Design review of a minibinder against a Eubacteriales cyclophilin-like domain-containing protein

The target was a cyclophilin-like domain-containing protein from Eubacteriales, possibly a single domain of it.

Target sequence: MNSIGITKKTENSAENGETAIKITVGDVVLDGILYNTVLAEEIKTYFPLTISMVGYGGREYYGGIDFYPQHLEGGQKTFENGNITYCEAHHNMAIFYAQTDNPNLSVDVIPIGKVTSDLSVFDDLSGSVQITFALAE

Starting binder sequence: MIDLDNLTDDDVDALLASLDSVSEEDAERVMAVVREAARNGNRRAQLAVQFRSRVMPPSADASYSEFFRLYPGGFRSSDDAALVEEVRRELGL

All structures were predicted, and each mutation's effect was inferred from the modelled interface rather than measured.

The first variant, Gln50Val in the binder's third helix, ranked worse than the starting design, which served as the template (the best design so far). It traded a polar amide for a branched hydrocarbon. Neither design was placed reliably on the target, so contacts could not explain the decline.

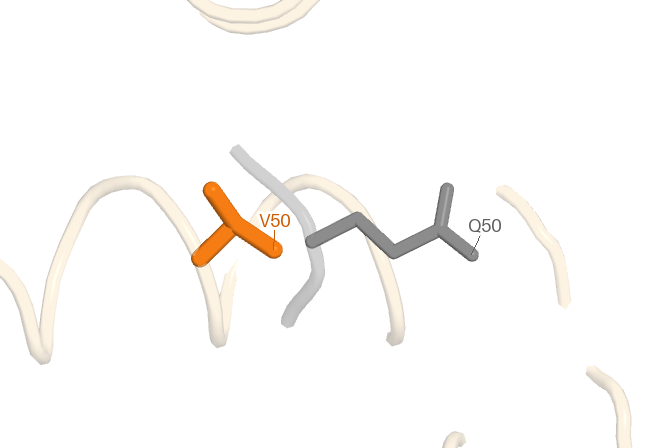
Gln50Val, with the old binder overlaid on the new pose and no target residue in range; close-ups show old side chains in gray, new ones in orange and target residues in blue. These views use one predicted model apiece and draw its polar contacts as dashes; the discussion ignores those that don't recur across predictions.

Gln50Leu also ranked worse. Leucine is closer to glutamine in size but equally unable to replace its side-chain hydrogen bonds. The two results suggested a preference for polarity here, although the pose remained uncertain.

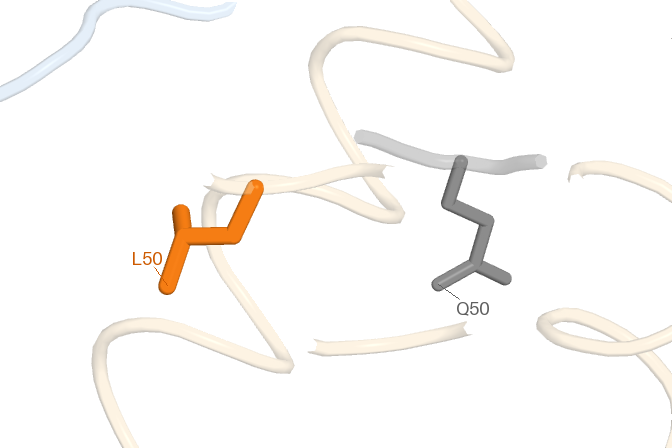
Gln50Leu, with the old binder overlaid on the new pose and no target residue close enough to draw.

Ser59Tyr, in the binder loop after the third helix, left the ranking about the same. A large aromatic ring in place of a small hydroxyl side chain did not settle the binder onto the target.

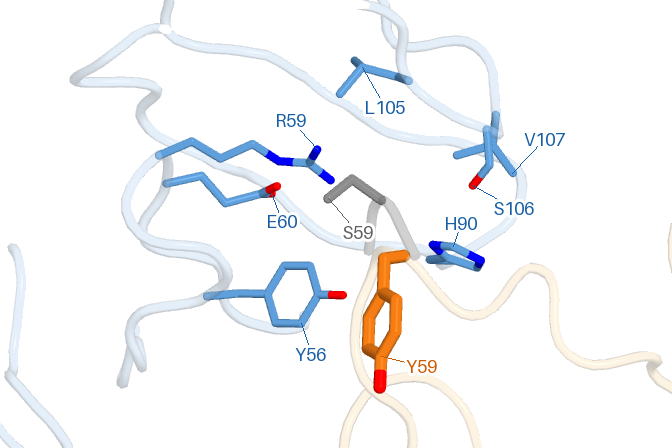
Ser59Tyr with target residues including Tyr56, Arg59, Glu60 and Ser106.

With Arg35Gln in the second helix and Met56Ile in the loop, the modelled interaction got weaker. One mutation removed a positive charge and the other branched a flexible side chain. Their effects could not be separated, and there were no dependable contacts to compare.

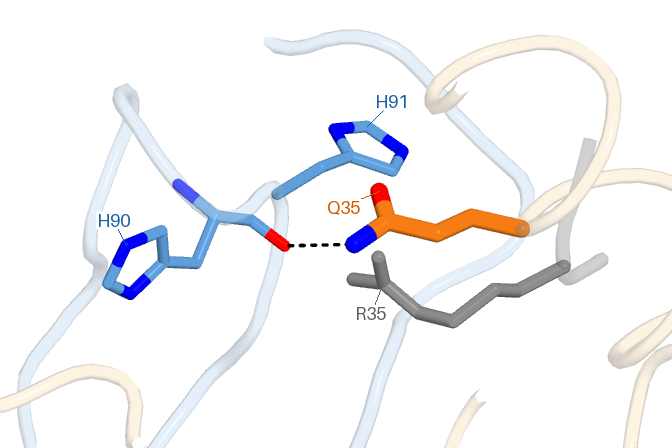
Arg35Gln with target His90 and His91, the old binder overlaid on the new pose.

Ser53Val in the third helix, combined with Ser59Asn in the loop, ranked worse. Both added bulk at small residues, but the binding mode was still unresolved and neither could be singled out.

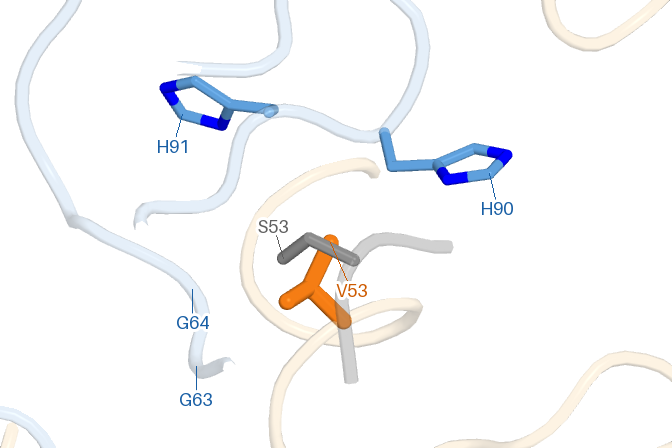
Ser53Val with target Gly63, Gly64, His90 and His91.

Arg76Gln made no appreciable difference to the ranking. It removed a positive charge from a later binder loop, and the binder's placement stayed uncertain.

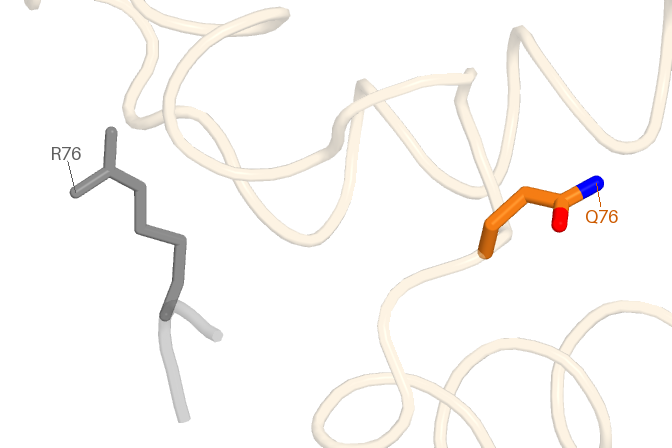
Arg76Gln, with the old binder overlaid on the new pose and no target residue nearby.

Pro58Asn with Ala60Pro ranked about level with the template. In effect the pair moved a proline, and its restraint on the backbone, further along the loop. No trustworthy pose emerged.

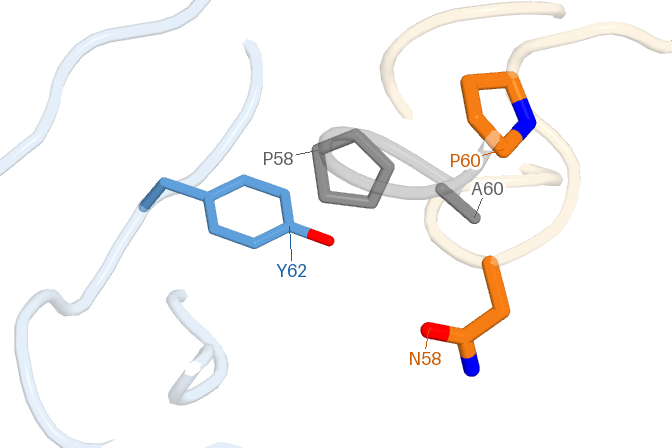
Pro58Asn and Ala60Pro with target Tyr62.

Pro57Asn likewise left the modelled interaction essentially unchanged. With neither design convincingly docked, this said little about what the loop proline could do at an interface. The starting design remained the template.

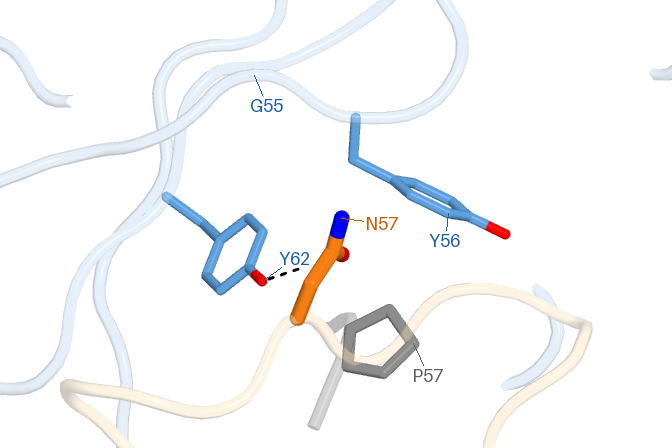
Pro57Asn with target Gly55, Tyr56 and Tyr62.

Ser53Gly together with Ala60Gly ranked better and became the template. The binder now had a defined pose. Its Gly53 formed a backbone-to-backbone hydrogen bond with target His90, and its backbone also bonded to Asn92, while the backbone of binder Gly60 bonded to target Ser106. Glycine allows close approach and backbone angles that other residues resist, which may have let the helix and loop fit against the target. This variant alone could not divide the credit.

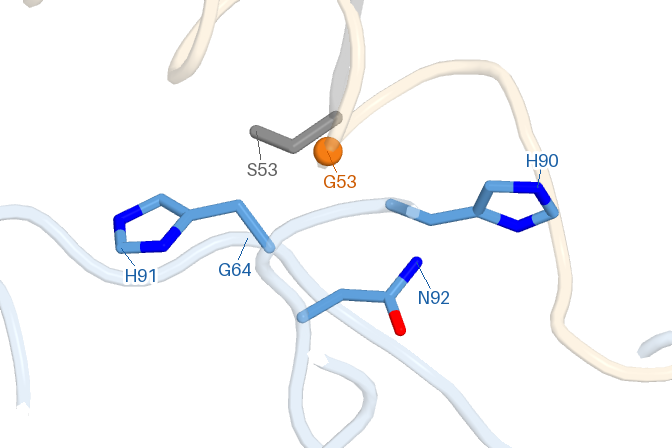
Ser53Gly with target Gly64, His90, His91 and Asn92.

Asp61Pro ranked about the same as this new template and was not kept. The aspartate had only grazed target Ser106, and the proline only grazed His90, so this loop position seemed peripheral. The backbone of binder Arg54 gained a hydrogen bond to target Tyr62, with no evident net benefit.

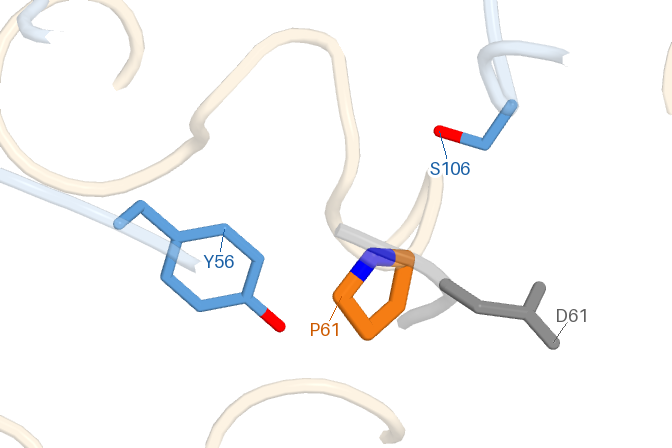
Asp61Pro with target Tyr56 and Ser106.

Pro57Glu made the modelled interaction much weaker, and the pose became unreliable. The proline had rested against target Tyr56 and Tyr62, with its backbone hydrogen-bonded to His90. A proline ring stacks well on aromatic faces and stiffens a loop, and a flexible, charged glutamate probably supplied neither benefit. The earlier tolerance of asparagine here came from a template with no settled pose to lose.

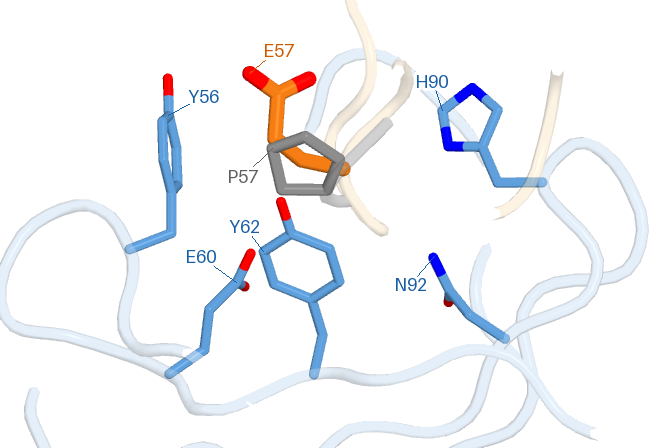
Pro57Glu with target Tyr56, Glu60, Tyr62, His90 and Asn92.

The Arg35Ile variant ranked worse. From the second helix, arginine had lain against target Glu88 and Ala89 and formed a salt bridge with Glu88. Isoleucine kept only the contact with Ala89. Binder Arg39 picked up a hydrogen bond to the backbone of target Pro69, but this apparently did not make up for the lost charge pair.

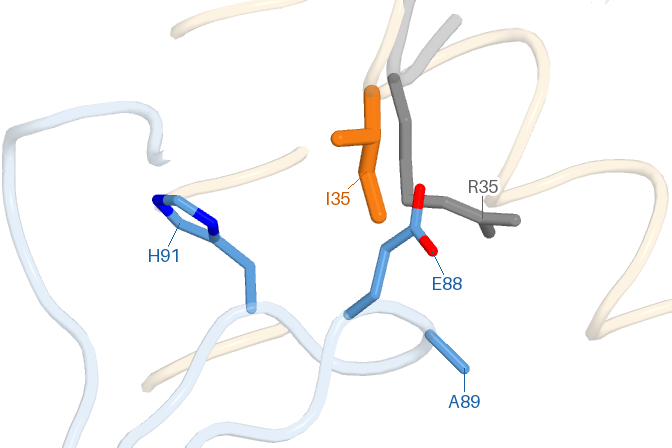
Arg35Ile with target Glu88, Ala89 and His91.

Ala82Asp, in the fifth helix, strengthened the modelled interaction and was carried forward with the two glycines. Neither alanine nor aspartate touched the target consistently, so the contacts did not explain the gain. An indirect effect on the binder's fold or surface charge was possible.

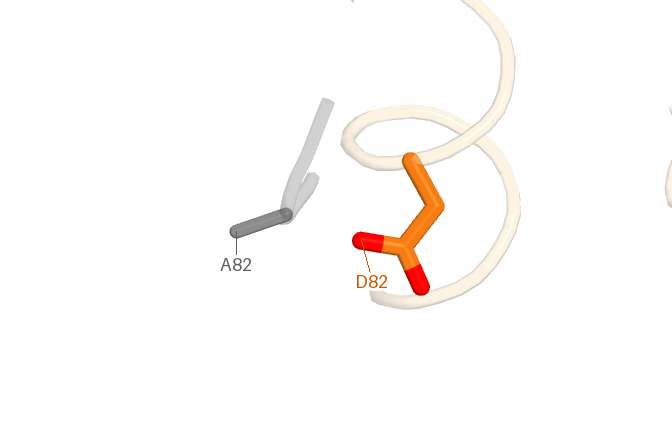
Ala82Asp, with the old binder overlaid on the new pose and no target residue within drawing range.

Ala38Asn ranked far worse, leaving the binder without a dependable pose. The alanine, in the second helix, had sat against target Tyr68. A methyl group suits a snug spot beside an aromatic ring and favors a helix. The larger, polar asparagine may have crowded the tyrosine, disturbed the helix, or both.

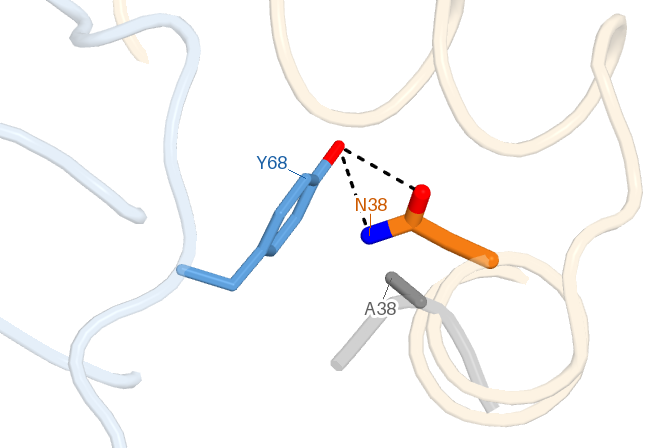
Ala38Asn with target Tyr68.

With Asp61Leu, the modelled interaction weakened sharply. A marginal contact with target Ser106 gave way to a marginal one with His90, just as it had with proline, so the local contacts did not account for the drop. Elsewhere, binder Arg35 lost its salt bridge to target Glu88. That loss may have contributed, though it was unclear how the leucine brought it about.

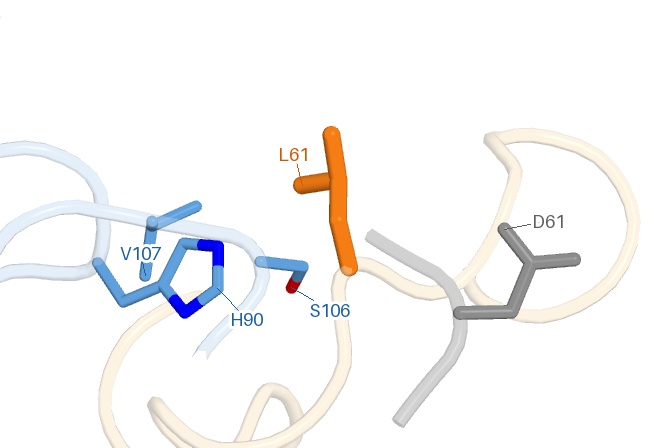
Asp61Leu with target His90, Ser106 and Val107.

Arg35Val ranked far worse, and the binder could no longer be placed with confidence. Valine has neither the charge to pair with target Glu88 nor arginine's reach along Glu88 and Ala89. Every replacement tried here removed that charge and ranked worse, although the glutamine came with a second mutation. The salt bridge therefore looked like an anchor for the second helix.

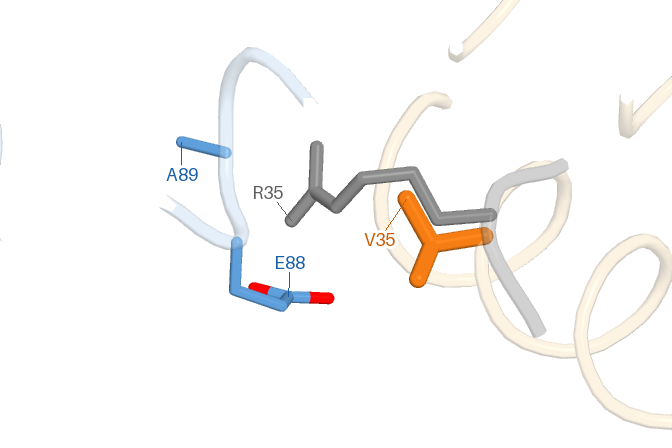
Arg35Val with target Glu88 and Ala89, the variant overlaid on the earlier design's pose.

Gln50Asn made the modelled interaction much stronger, and this variant became the template. Glutamine had packed against target Tyr68 and hydrogen-bonded to it. Asparagine, shorter by one methylene, kept both interactions and added hydrogen bonds to target Asp66 and His91. Elsewhere, binder Arg54 gained a salt bridge to target Asp66, the backbone of binder Val55 bonded to target Tyr62, and binder Arg88 came to rest against target Val54. The backbone hydrogen bond between binder Pro58 and target Ser106 was lost. The shorter amide probably fitted this polar cluster better and let the third helix seat more favorably. That reading also agreed with the early results for valine and leucine, which lack an amide.

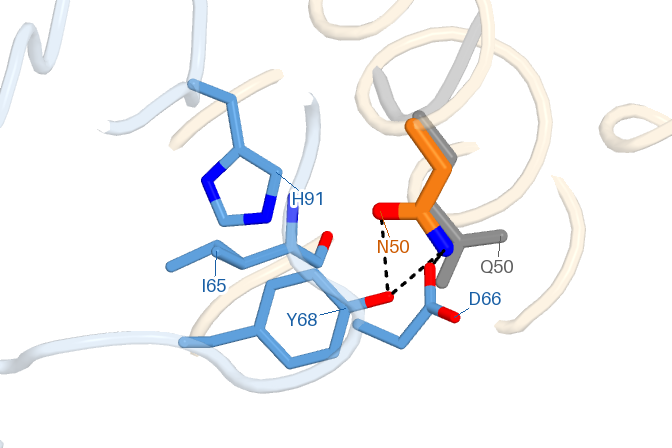
Gln50Asn with target Ile65, Asp66, Tyr68 and His91.

Gly53Ser, a return to the starting residue, ranked far worse. Serine kept the backbone hydrogen bond to target Asn92 and pressed against His91, but the backbone-to-backbone bond with His90 disappeared. Binder Asn50 also lost its bond to His91, and a new bond from binder Arg35 to the backbone of target Glu88 did not compensate. Even a small side chain seemed to obstruct the close fit, consistent with the earlier decline of the variant containing Val53. This reversion isolated Gly53 as important, while the contribution of Gly60 was never tested alone.

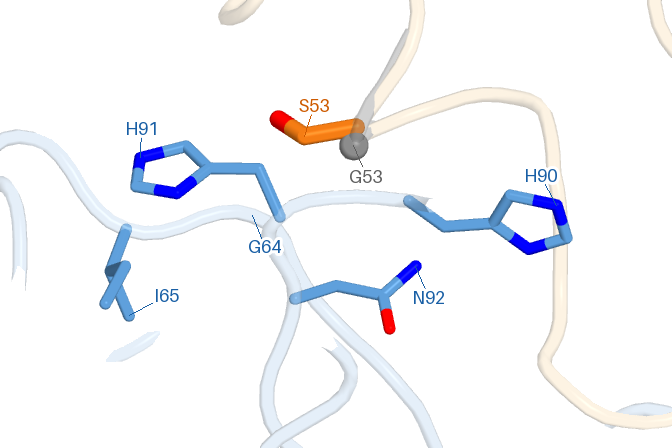
Gly53Ser with target Gly64, Ile65, His90, His91 and Asn92.

The best design overall carried Gln50Asn, Ser53Gly, Ala60Gly and Ala82Asp. It ranked far better than the start and had a confidently predicted interface.

Final binder sequence: MIDLDNLTDDDVDALLASLDSVSEEDAERVMAVVREAARNGNRRAQLAVNFRGRVMPPSGDASYSEFFRLYPGGFRSSDDADLVEEVRRELGL

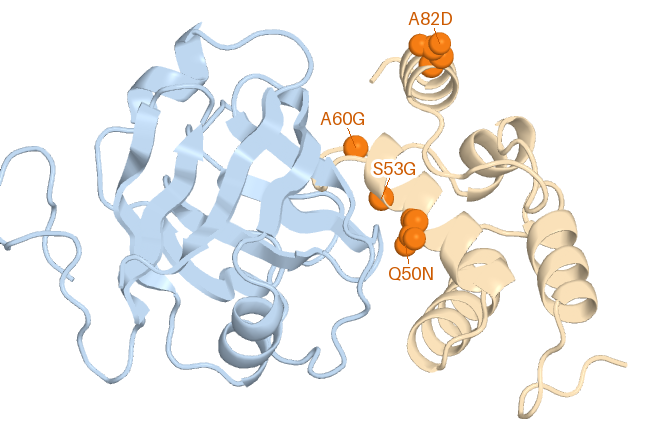
The final complex, with the target in pale blue, the binder in pale orange and side chains that differ from the start as orange spheres.

For this target, the predictions favored a close fit between the binder's third helix and the target's His90, His91 and Asn92. Binder position 53 did best as glycine, bonding through its backbone, and position 50 as a short amide bonding to target Asp66, Tyr68 and His91. Around that core, the models favored arginine at binder position 35 to pair with target Glu88, a small nonpolar residue at 38 against Tyr68, and proline at 57 against Tyr56 and Tyr62. Asp82 was worth keeping, though its benefit was unexplained.

Other binder residues supported the final model without being tested individually in a settled pose. Arg39 and Arg54 paired with target Glu88 and Asp66, Pro58 lay against target Tyr62, Phe96 and Val109, and Ser59 hydrogen-bonded to target Arg59 and Glu60.

On the binder, the predictions argued against adding a side chain at 53, removing the charge at 35, or placing asparagine at 38, glutamate at 57 or leucine at 61. With less certainty, they also disfavored hydrophobic residues at 50.